Biochemist: Which surface of the target does this binder cover? The target is a DUF1320 domain-containing protein from a Nitrososphaeria archaeon, and the design is a 74-residue minibinder.

Target sequence: MYGSVEEVKVRLGMDVNDPTHDRTIVSFIEEADALIDAVLEANGIRTPLEDPPGRVRKLSSTIASLLFVAWRSQRRDDVVTYLRSVREELRAFAEDLRSRAGIELTGETD

Starting binder: MRLSEENRRIVERFLRRIGREVFEELRRRRRAGEISAERAREEADVILAFVEAYLGEGDELYREFKREKEEILA

Folding the sequences together gives this model.
Amino acid sequence: MYGSVEEVKVRLGMDVNDPTHDRTIVSFIEEADALIDAVLEANGIRTPLEDPPGRVRKLSSTIASLLFVAWRSQRRDDVVTYLRSVREELRAFAEDLRSRAGIELTGETD
Amino acid sequence: MRLSEENRRIVERFLRRIGREVFEELRRRRRAGEISAERAREEADVILAFVEAYLGEGDELYREFKREKEEILA
Repeated sequence: MYGSVEEVKVRLGMDVNDPTHDRTIVSFIEEADALIDAVLEANGIRTPLEDPPGRVRKLSSTIASLLFVAWRSQRRDDVVTYLRSVREELRAFAEDLRSRAGIELTGETD
Repeated sequence: MRLSEENRRIVERFLRRIGREVFEELRRRRRAGEISAERAREEADVILAFVEAYLGEGDELYREFKREKEEILA
């Protein structure tokens, strides 16, 4: 798991000691990580990363937070807006991997 | 994009879940007159682009969602 439940709660303005959404947040982190792994594999990087760099950990928590907000949305056009954001984050990550040859991201610190 | 089997399963399940929710709501809004055909096409295309990027246009899920988009816009 690249992201963290605590970081997602902080991003969403939740009380980190309130466990109400913990299982749901974990599920979104798992989905975020699968999407990130797809980009890594497309660029020749073995997954899962054993020691994910801070950029990958931050990306996972960012995507999971967007997925959580989309899940709680009462309007479907709001959902699509958040999904556009998720897609753009992943596209930007893919471009950065190609530009850097991918090696720095596996060794980066945050 | 080519995925490991495990990651493909997770991505497919995610896209099926979120796509089903979006298309169900689009269909409801179209029947109720709450969304224009142009806006509905734009939203459907976000989902199709996601499925294409991760699973490919040849995937059954892409074909299913393309059929749903066409039904909603008919």

Structural biologist: Two binder helices cover a helical face where the target's hydrophobic Leu35, Ala38, Val80 and Leu83 lie among its charged Glu31, Arg76 and Arg87. Every structure and binding effect we discuss comes from computation rather than measurement.

Biochemist: Ile47, in the binder's second helix, only grazes target Leu83. What consequence is Ile47Tyr predicted to have for binding?

Structural biologist: Predicted binding becomes much weaker. No reliable placement emerges, so I can only suspect that the bulky ring lacks room.

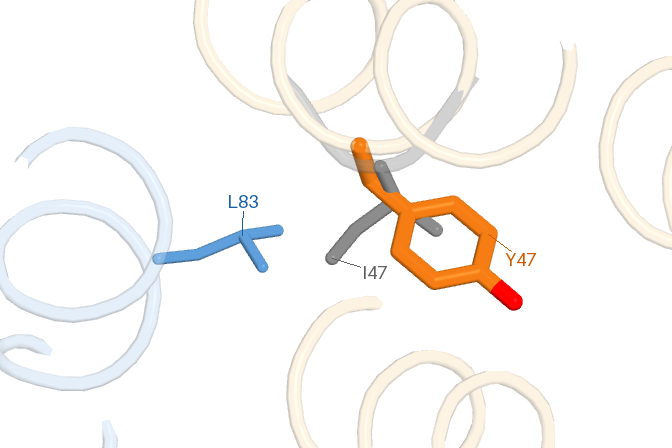
Binder replacement Ile47Tyr beside target Leu83, with the old side chain gray, the new one orange and target residues blue. Here and below, any dashes link polar atoms that lie close in one sampled model; the text goes by what most predictions agree on, which may be fewer bonds.

Biochemist: On the same helix, Phe50 rests against target Val86 and Arg87. How does Phe50Tyr change modelled affinity?

Structural biologist: It lowers it sharply, leaving the binder's position uncertain. The added hydroxyl may lack a partner in this setting.

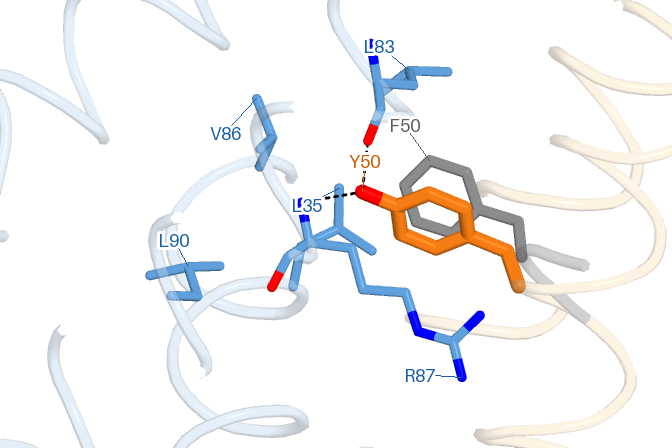
Phe50Tyr with target Leu35, Leu83, Val86 and Arg87.

Biochemist: Ile18, in the first helix, contacts target Val79 and Leu83. If the starting binder acquires Ile18Phe together with Phe50Tyr, which direction would binding move?

Structural biologist: Upward, by prediction, and this variant becomes the baseline. Phe18 keeps those contacts and reaches target Phe28, Leu67, Ala70 and Trp71. Tyr50 hydrogen-bonds to the target backbone at Leu83 and Arg87, though hydrogen bonds to target Glu41 are lost elsewhere. Since Phe50Tyr alone fares badly, Phe18 makes the difference, probably by filling a hydrophobic pocket more fully.

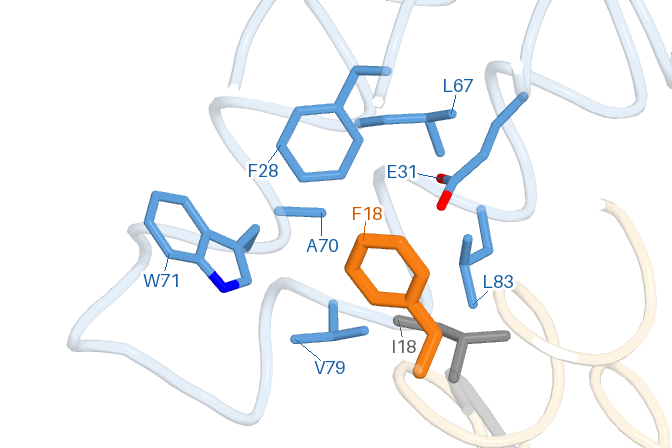
Ile18Phe among target Phe28, Leu67, Trp71, Val79 and Leu83.

Biochemist: First-helix Arg17 forms a salt bridge with target Glu31, and second-helix Glu43 lies against target Val80. Say we engineer in Arg17Lys and Glu43Lys. Gain, loss, or no real change?

Structural biologist: A large predicted loss, with no dependable structure. The shorter Lys17 might pair less well, or Lys43 might repel target Arg84, but their effects cannot be separated.

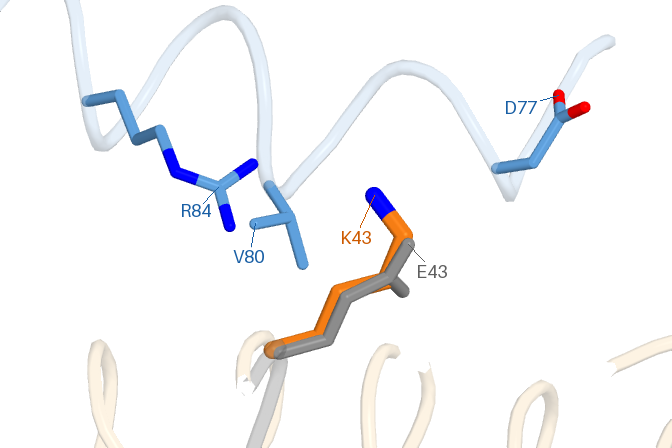
Glu43Lys, overlaid on the baseline's pose, with target Asp77, Val80 and Arg84.

Biochemist: Leu3, in the binder's opening loop, touches target Ala38, while first-helix Val22 meets target Val79 and Val80. What do Leu3Tyr and Val22Ile do to binding?

Structural biologist: Computed binding becomes far weaker. Both side chains grow, so crowding is plausible, but the complex is too uncertain to show it.

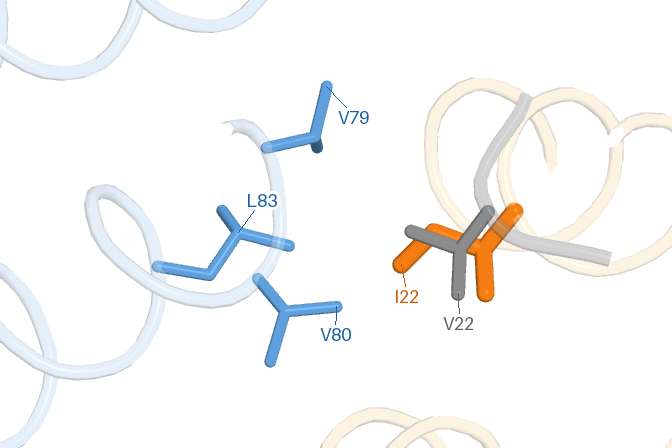
Val22Ile near target Val79, Val80 and Leu83.

Biochemist: Ile10, in the first helix, sits against target Glu31 and Ala34. How does Ile10Val change affinity?

Structural biologist: It is expected to lower it greatly. Valine touches the same residues, so local contacts don't explain the drop. Binder Arg39 does come close to target Arg84, which may add repulsion.

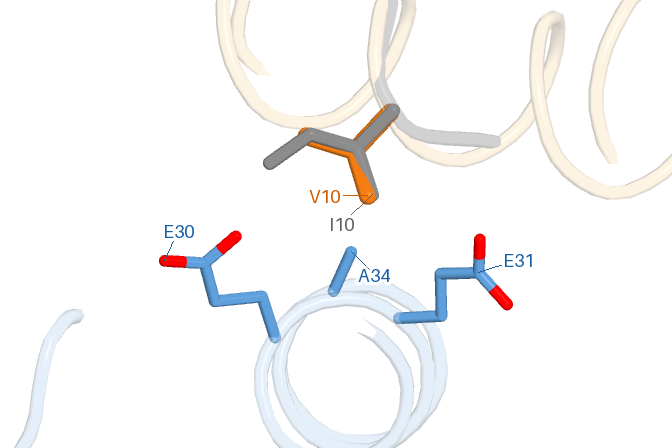
Ile10Val beside target Glu30, Glu31 and Ala34.

Biochemist: Val22 covers target Val79 and Val80, and second-helix Val46 contacts target Val80 and Arg84. If the baseline takes Val22Gly and Val46Ile, which way would binding go?

Structural biologist: Steeply downward in the prediction, without a trustworthy placement. Glycine removes a side chain and tends to destabilize helices, while isoleucine adds bulk. Either could be responsible.

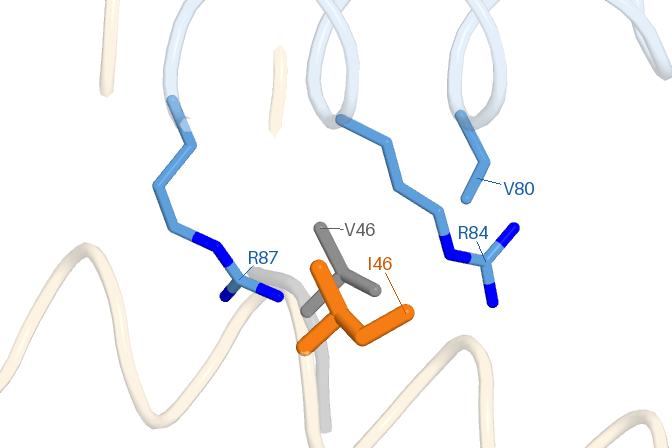
Val46Ile, overlaid on the baseline's pose, with target Val80, Arg84 and Arg87.

Biochemist: Phe18 occupies the pocket around target Leu67 and Trp71, and Glu43 still touches target Val80. Say we introduce Phe18Met and Glu43Tyr. Gain, loss, or neither?

Structural biologist: A heavy computed loss, and the new contacts cannot be read reliably. Flexible methionine may be a poor substitute for a flat ring, though Tyr43 could also be at fault.

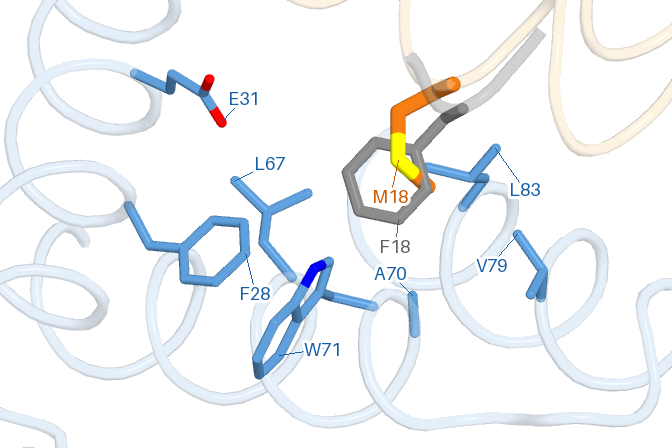
Phe18Met among target Phe28, Leu67, Trp71 and Leu83.

Biochemist: First-helix Phe14 nestles among target Glu31, Leu35, Leu67 and Leu83. What consequence does Phe14Tyr have?

Structural biologist: Modelled binding becomes much weaker, with no settled arrangement. The only addition is a hydroxyl, which is probably costly to bury in this largely hydrophobic spot.

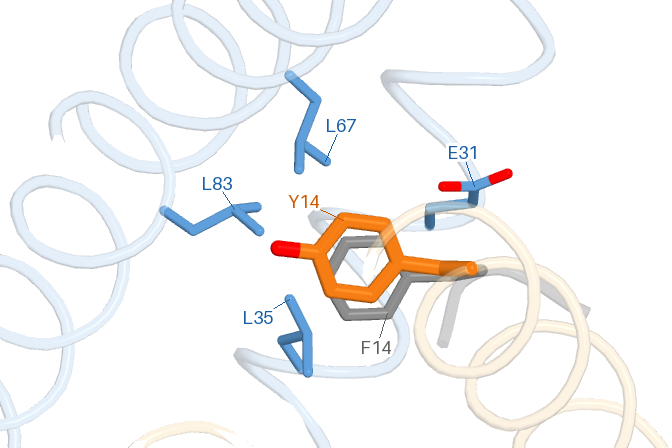
Phe14Tyr with target Glu31, Leu35, Leu67 and Leu83.

Biochemist: Leu3 leans on target Ala38, and first-helix Arg29 just brushes target Asp77. How do Leu3Ala and Arg29Glu change affinity?

Structural biologist: They lower predicted affinity severely. Without a credible structure, I can only suggest that alanine gives up packing or that Glu29 repels target Asp77.

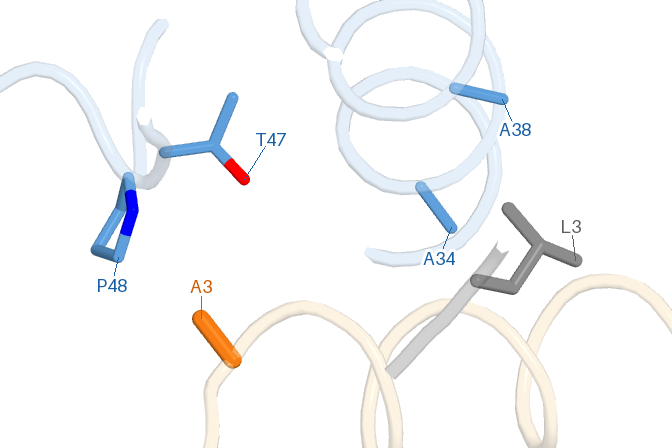
Leu3Ala, overlaid on the baseline's pose, with target Ala34, Ala38, Thr47 and Pro48.

Biochemist: Phe18 sits in its pocket, and farther along that helix Glu25 lies against target Arg76. With Phe18Tyr and Glu25Leu, where would binding move?

Structural biologist: Far downward, the prediction says. Tyr18 keeps target Leu67 and Leu83 but loses the rest of the pocket. Leu25 touches target Arg76 and Asp77, and hydrogen bonds to target Glu41 return without compensating. The pocket may disfavor a hydroxyl, although Leu25 could contribute to the loss.

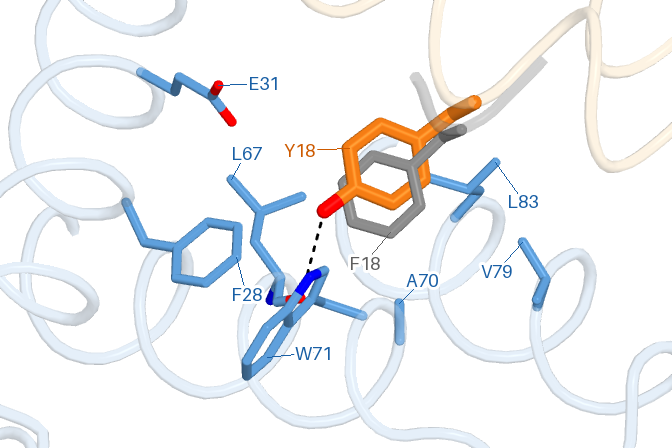
Phe18Tyr among target Phe28, Leu67, Trp71 and Leu83.

Biochemist: In the baseline, first-helix Glu21 only skims target Trp71 and Val79. Say we make Glu21Gln. Gain, loss, or no real change?

Structural biologist: A predicted gain, so Gln21 joins the baseline. It lightly touches those residues plus target Ala70 and Arg76. Such faint contacts explain little, but a neutral amide may be easier to shield from water than a charge.

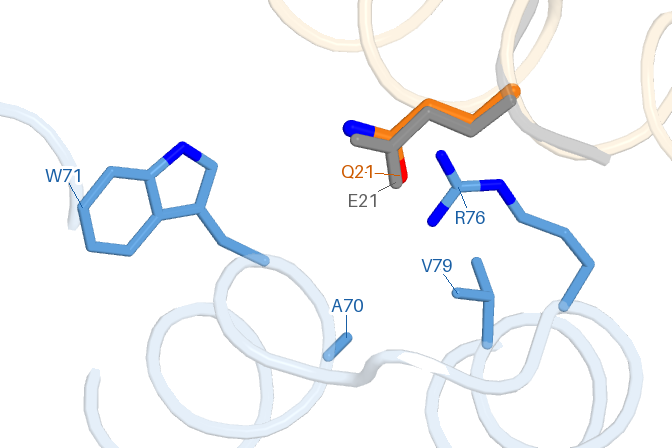
Glu21Gln near target Ala70, Trp71, Arg76 and Val79.

Biochemist: In the second helix, Ala49 hardly reaches target Arg87, while Tyr54 rests on target Leu35 and Ala38. What follows for binding from Ala49Glu and Tyr54Val?

Structural biologist: Computed binding becomes stronger, and both replacements are kept. Glu49 forms a salt bridge with target Arg87, and Val54 retains target Ala38. The binder also shifts, bringing its Leu3 onto target Asp37 and Glu41 and taking its Phe18 off target Phe28 and Ala70. The charge pair plausibly helps, but so might the altered fit.

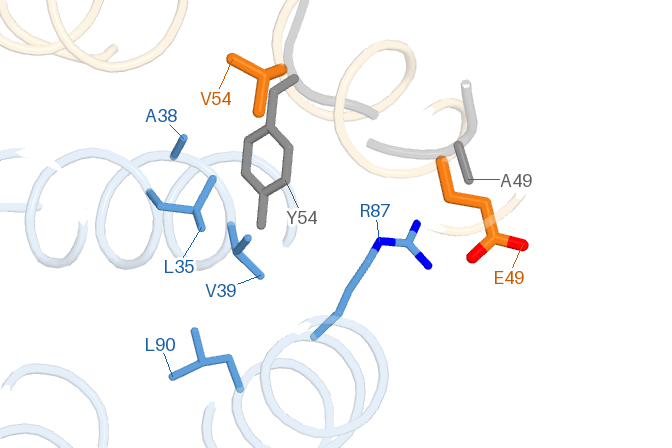
Tyr54Val and Ala49Glu with target Leu35, Ala38, Val39 and Arg87.

Biochemist: First-helix Asn7 now hydrogen-bonds to target Asp37, and Glu43 touches both target Val80 and the similarly charged target Asp77. How do Asn7Lys and Glu43Leu change affinity?

Structural biologist: They raise modelled affinity, and the baseline takes both. Lys7 forms a salt bridge with target Asp37 and lies along target Ala34. Leu43 keeps target Val80, while binder Arg29 now pairs with target Asp77. Some contacts elsewhere lapse, including Phe18's with target Leu83. Better charge matching is the likely benefit, though neither replacement can claim it alone.

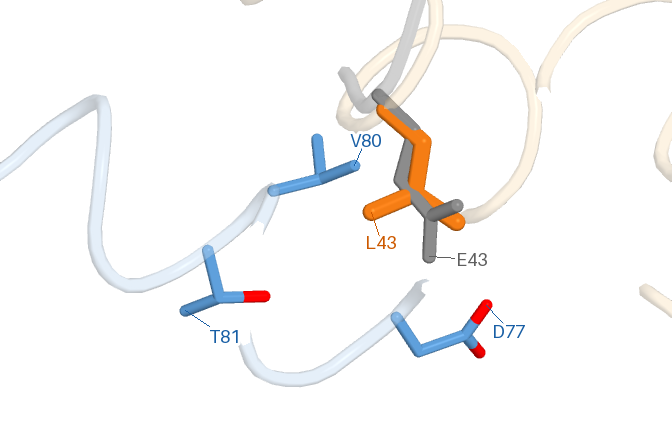
Glu43Leu beside target Asp77, Val80 and Thr81.

Biochemist: On the second helix, Ala44 has no consistent target contact, and Ala53 grazes target Ala42 and Arg87. If the baseline acquires Ala44Ile and Ala53Met, which direction would binding move?

Structural biologist: Probably nowhere. Predicted binding stays about level, so neither is kept. Ile44 still has no lasting partner. Met53 reaches target Ala38, Val39 and Ala42, but Val54 loses target Ala38, so the variant may simply trade one patch of packing for another.

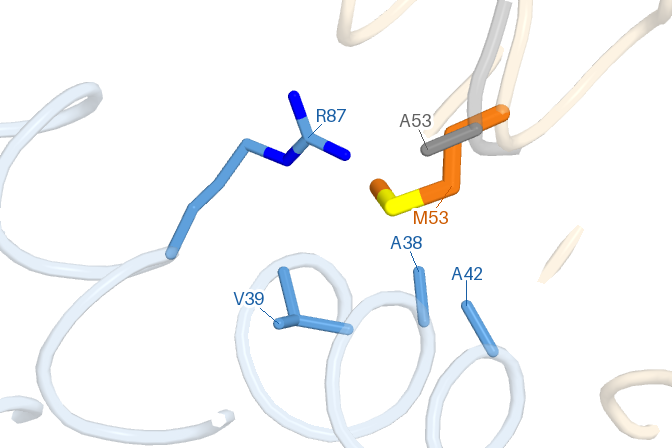
Ala53Met near target Ala38, Val39, Ala42 and Arg87.

Biochemist: Val46 contacts target Val80, Leu83 and Arg84. Tyr50 lies among target Leu35, Val39, Leu83 and Arg87, hydrogen-bonding to the Leu83 backbone. Say we build in Val46Leu and Tyr50Trp. Gain, loss, or neither?

Structural biologist: A predicted loss. Trp50 preserves the tyrosine's contacts, but Leu46 loses target Leu83, and binder Arg39 loses its hydrogen bond to target Thr81. The larger side chains may fit less snugly, though I cannot single out either.

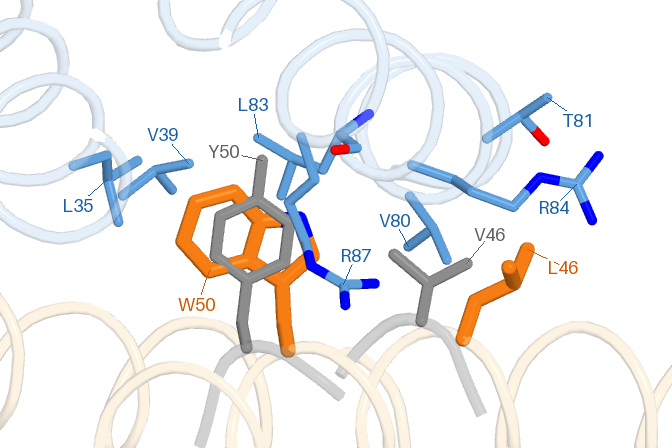
Tyr50Trp and Val46Leu with target Leu35, Val39, Val80, Leu83 and Arg87.

Biochemist: Gln21 now lies against target Arg76 and hydrogen-bonds to it. How does Gln21Val change affinity?

Structural biologist: It lowers computed affinity sharply. Valine touches target Trp71 and Arg76, but its side chain cannot hydrogen-bond. Binder Arg17 also loses its salt bridge with target Glu31, and Phe18 exchanges target Leu67 for Trp71. This position seems to suit a side chain that is polar but neutral.

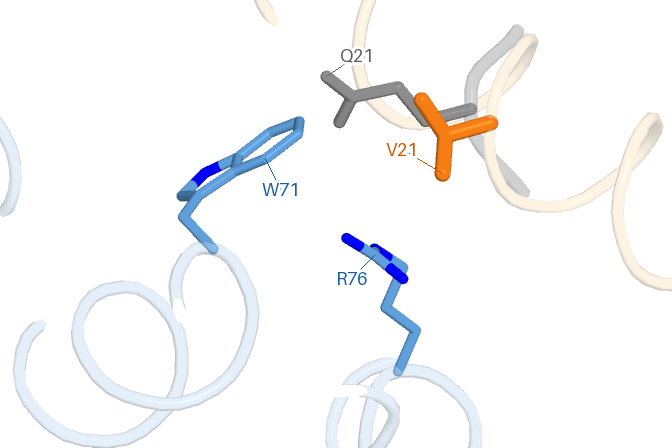
Gln21Val beside target Trp71 and Arg76.

Biochemist: Which design comes out best overall?

Structural biologist: The one carrying Asn7Lys, Ile18Phe, Glu21Gln, Glu43Leu, Ala49Glu, Phe50Tyr and Tyr54Val. It is predicted to bind far better than the starting binder, with a confidently modelled interface.

Final binder: MRLSEEKRRIVERFLRRFGRQVFEELRRRRRAGEISAERARELADVILEYVEAVLGEGDELYREFKREKEEILA

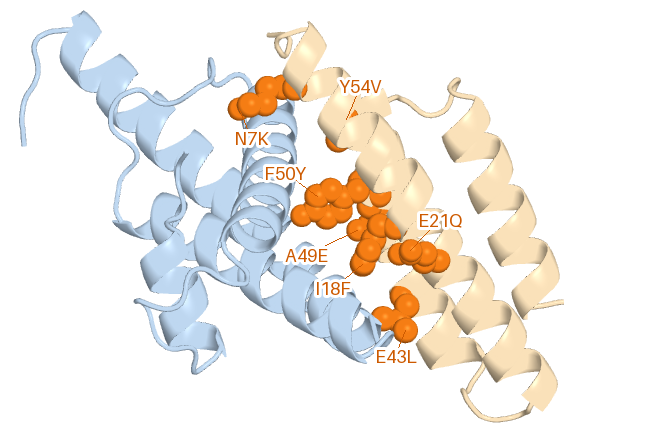
The whole final complex, with the target pale blue, the binder pale orange and side chains that differ from the start as orange spheres.

Biochemist: So what does this target want from a binder?

Structural biologist: The predictions favor an aromatic core, with binder Phe14 against target Leu35 and Leu67, and Phe18 against target Leu67, Val79 and Val80. Binder Tyr50 adds packing and a hydrogen bond to the backbone of target Leu83, but is favored only in designs that also have Phe18. Aliphatic side chains at binder positions 3, 10, 22, 43, 46 and 54 complete the packing.

Around the rim, the favored designs match the target's charges: binder Lys7, Arg17 and Arg29 meet target Asp37, Glu31 and Asp77, respectively, and binder Glu49 meets target Arg87. Neutral Gln21 supplies a hydrogen bond to target Arg76.

The predictions argue against tyrosine at binder position 14 or 47 and valine at 10 or 21. Less certainly, because those replacements come in pairs, they also discourage exchanging Phe18, resizing Leu3 or Val22, enlarging Val46, and placing an acidic side chain beside target Asp77.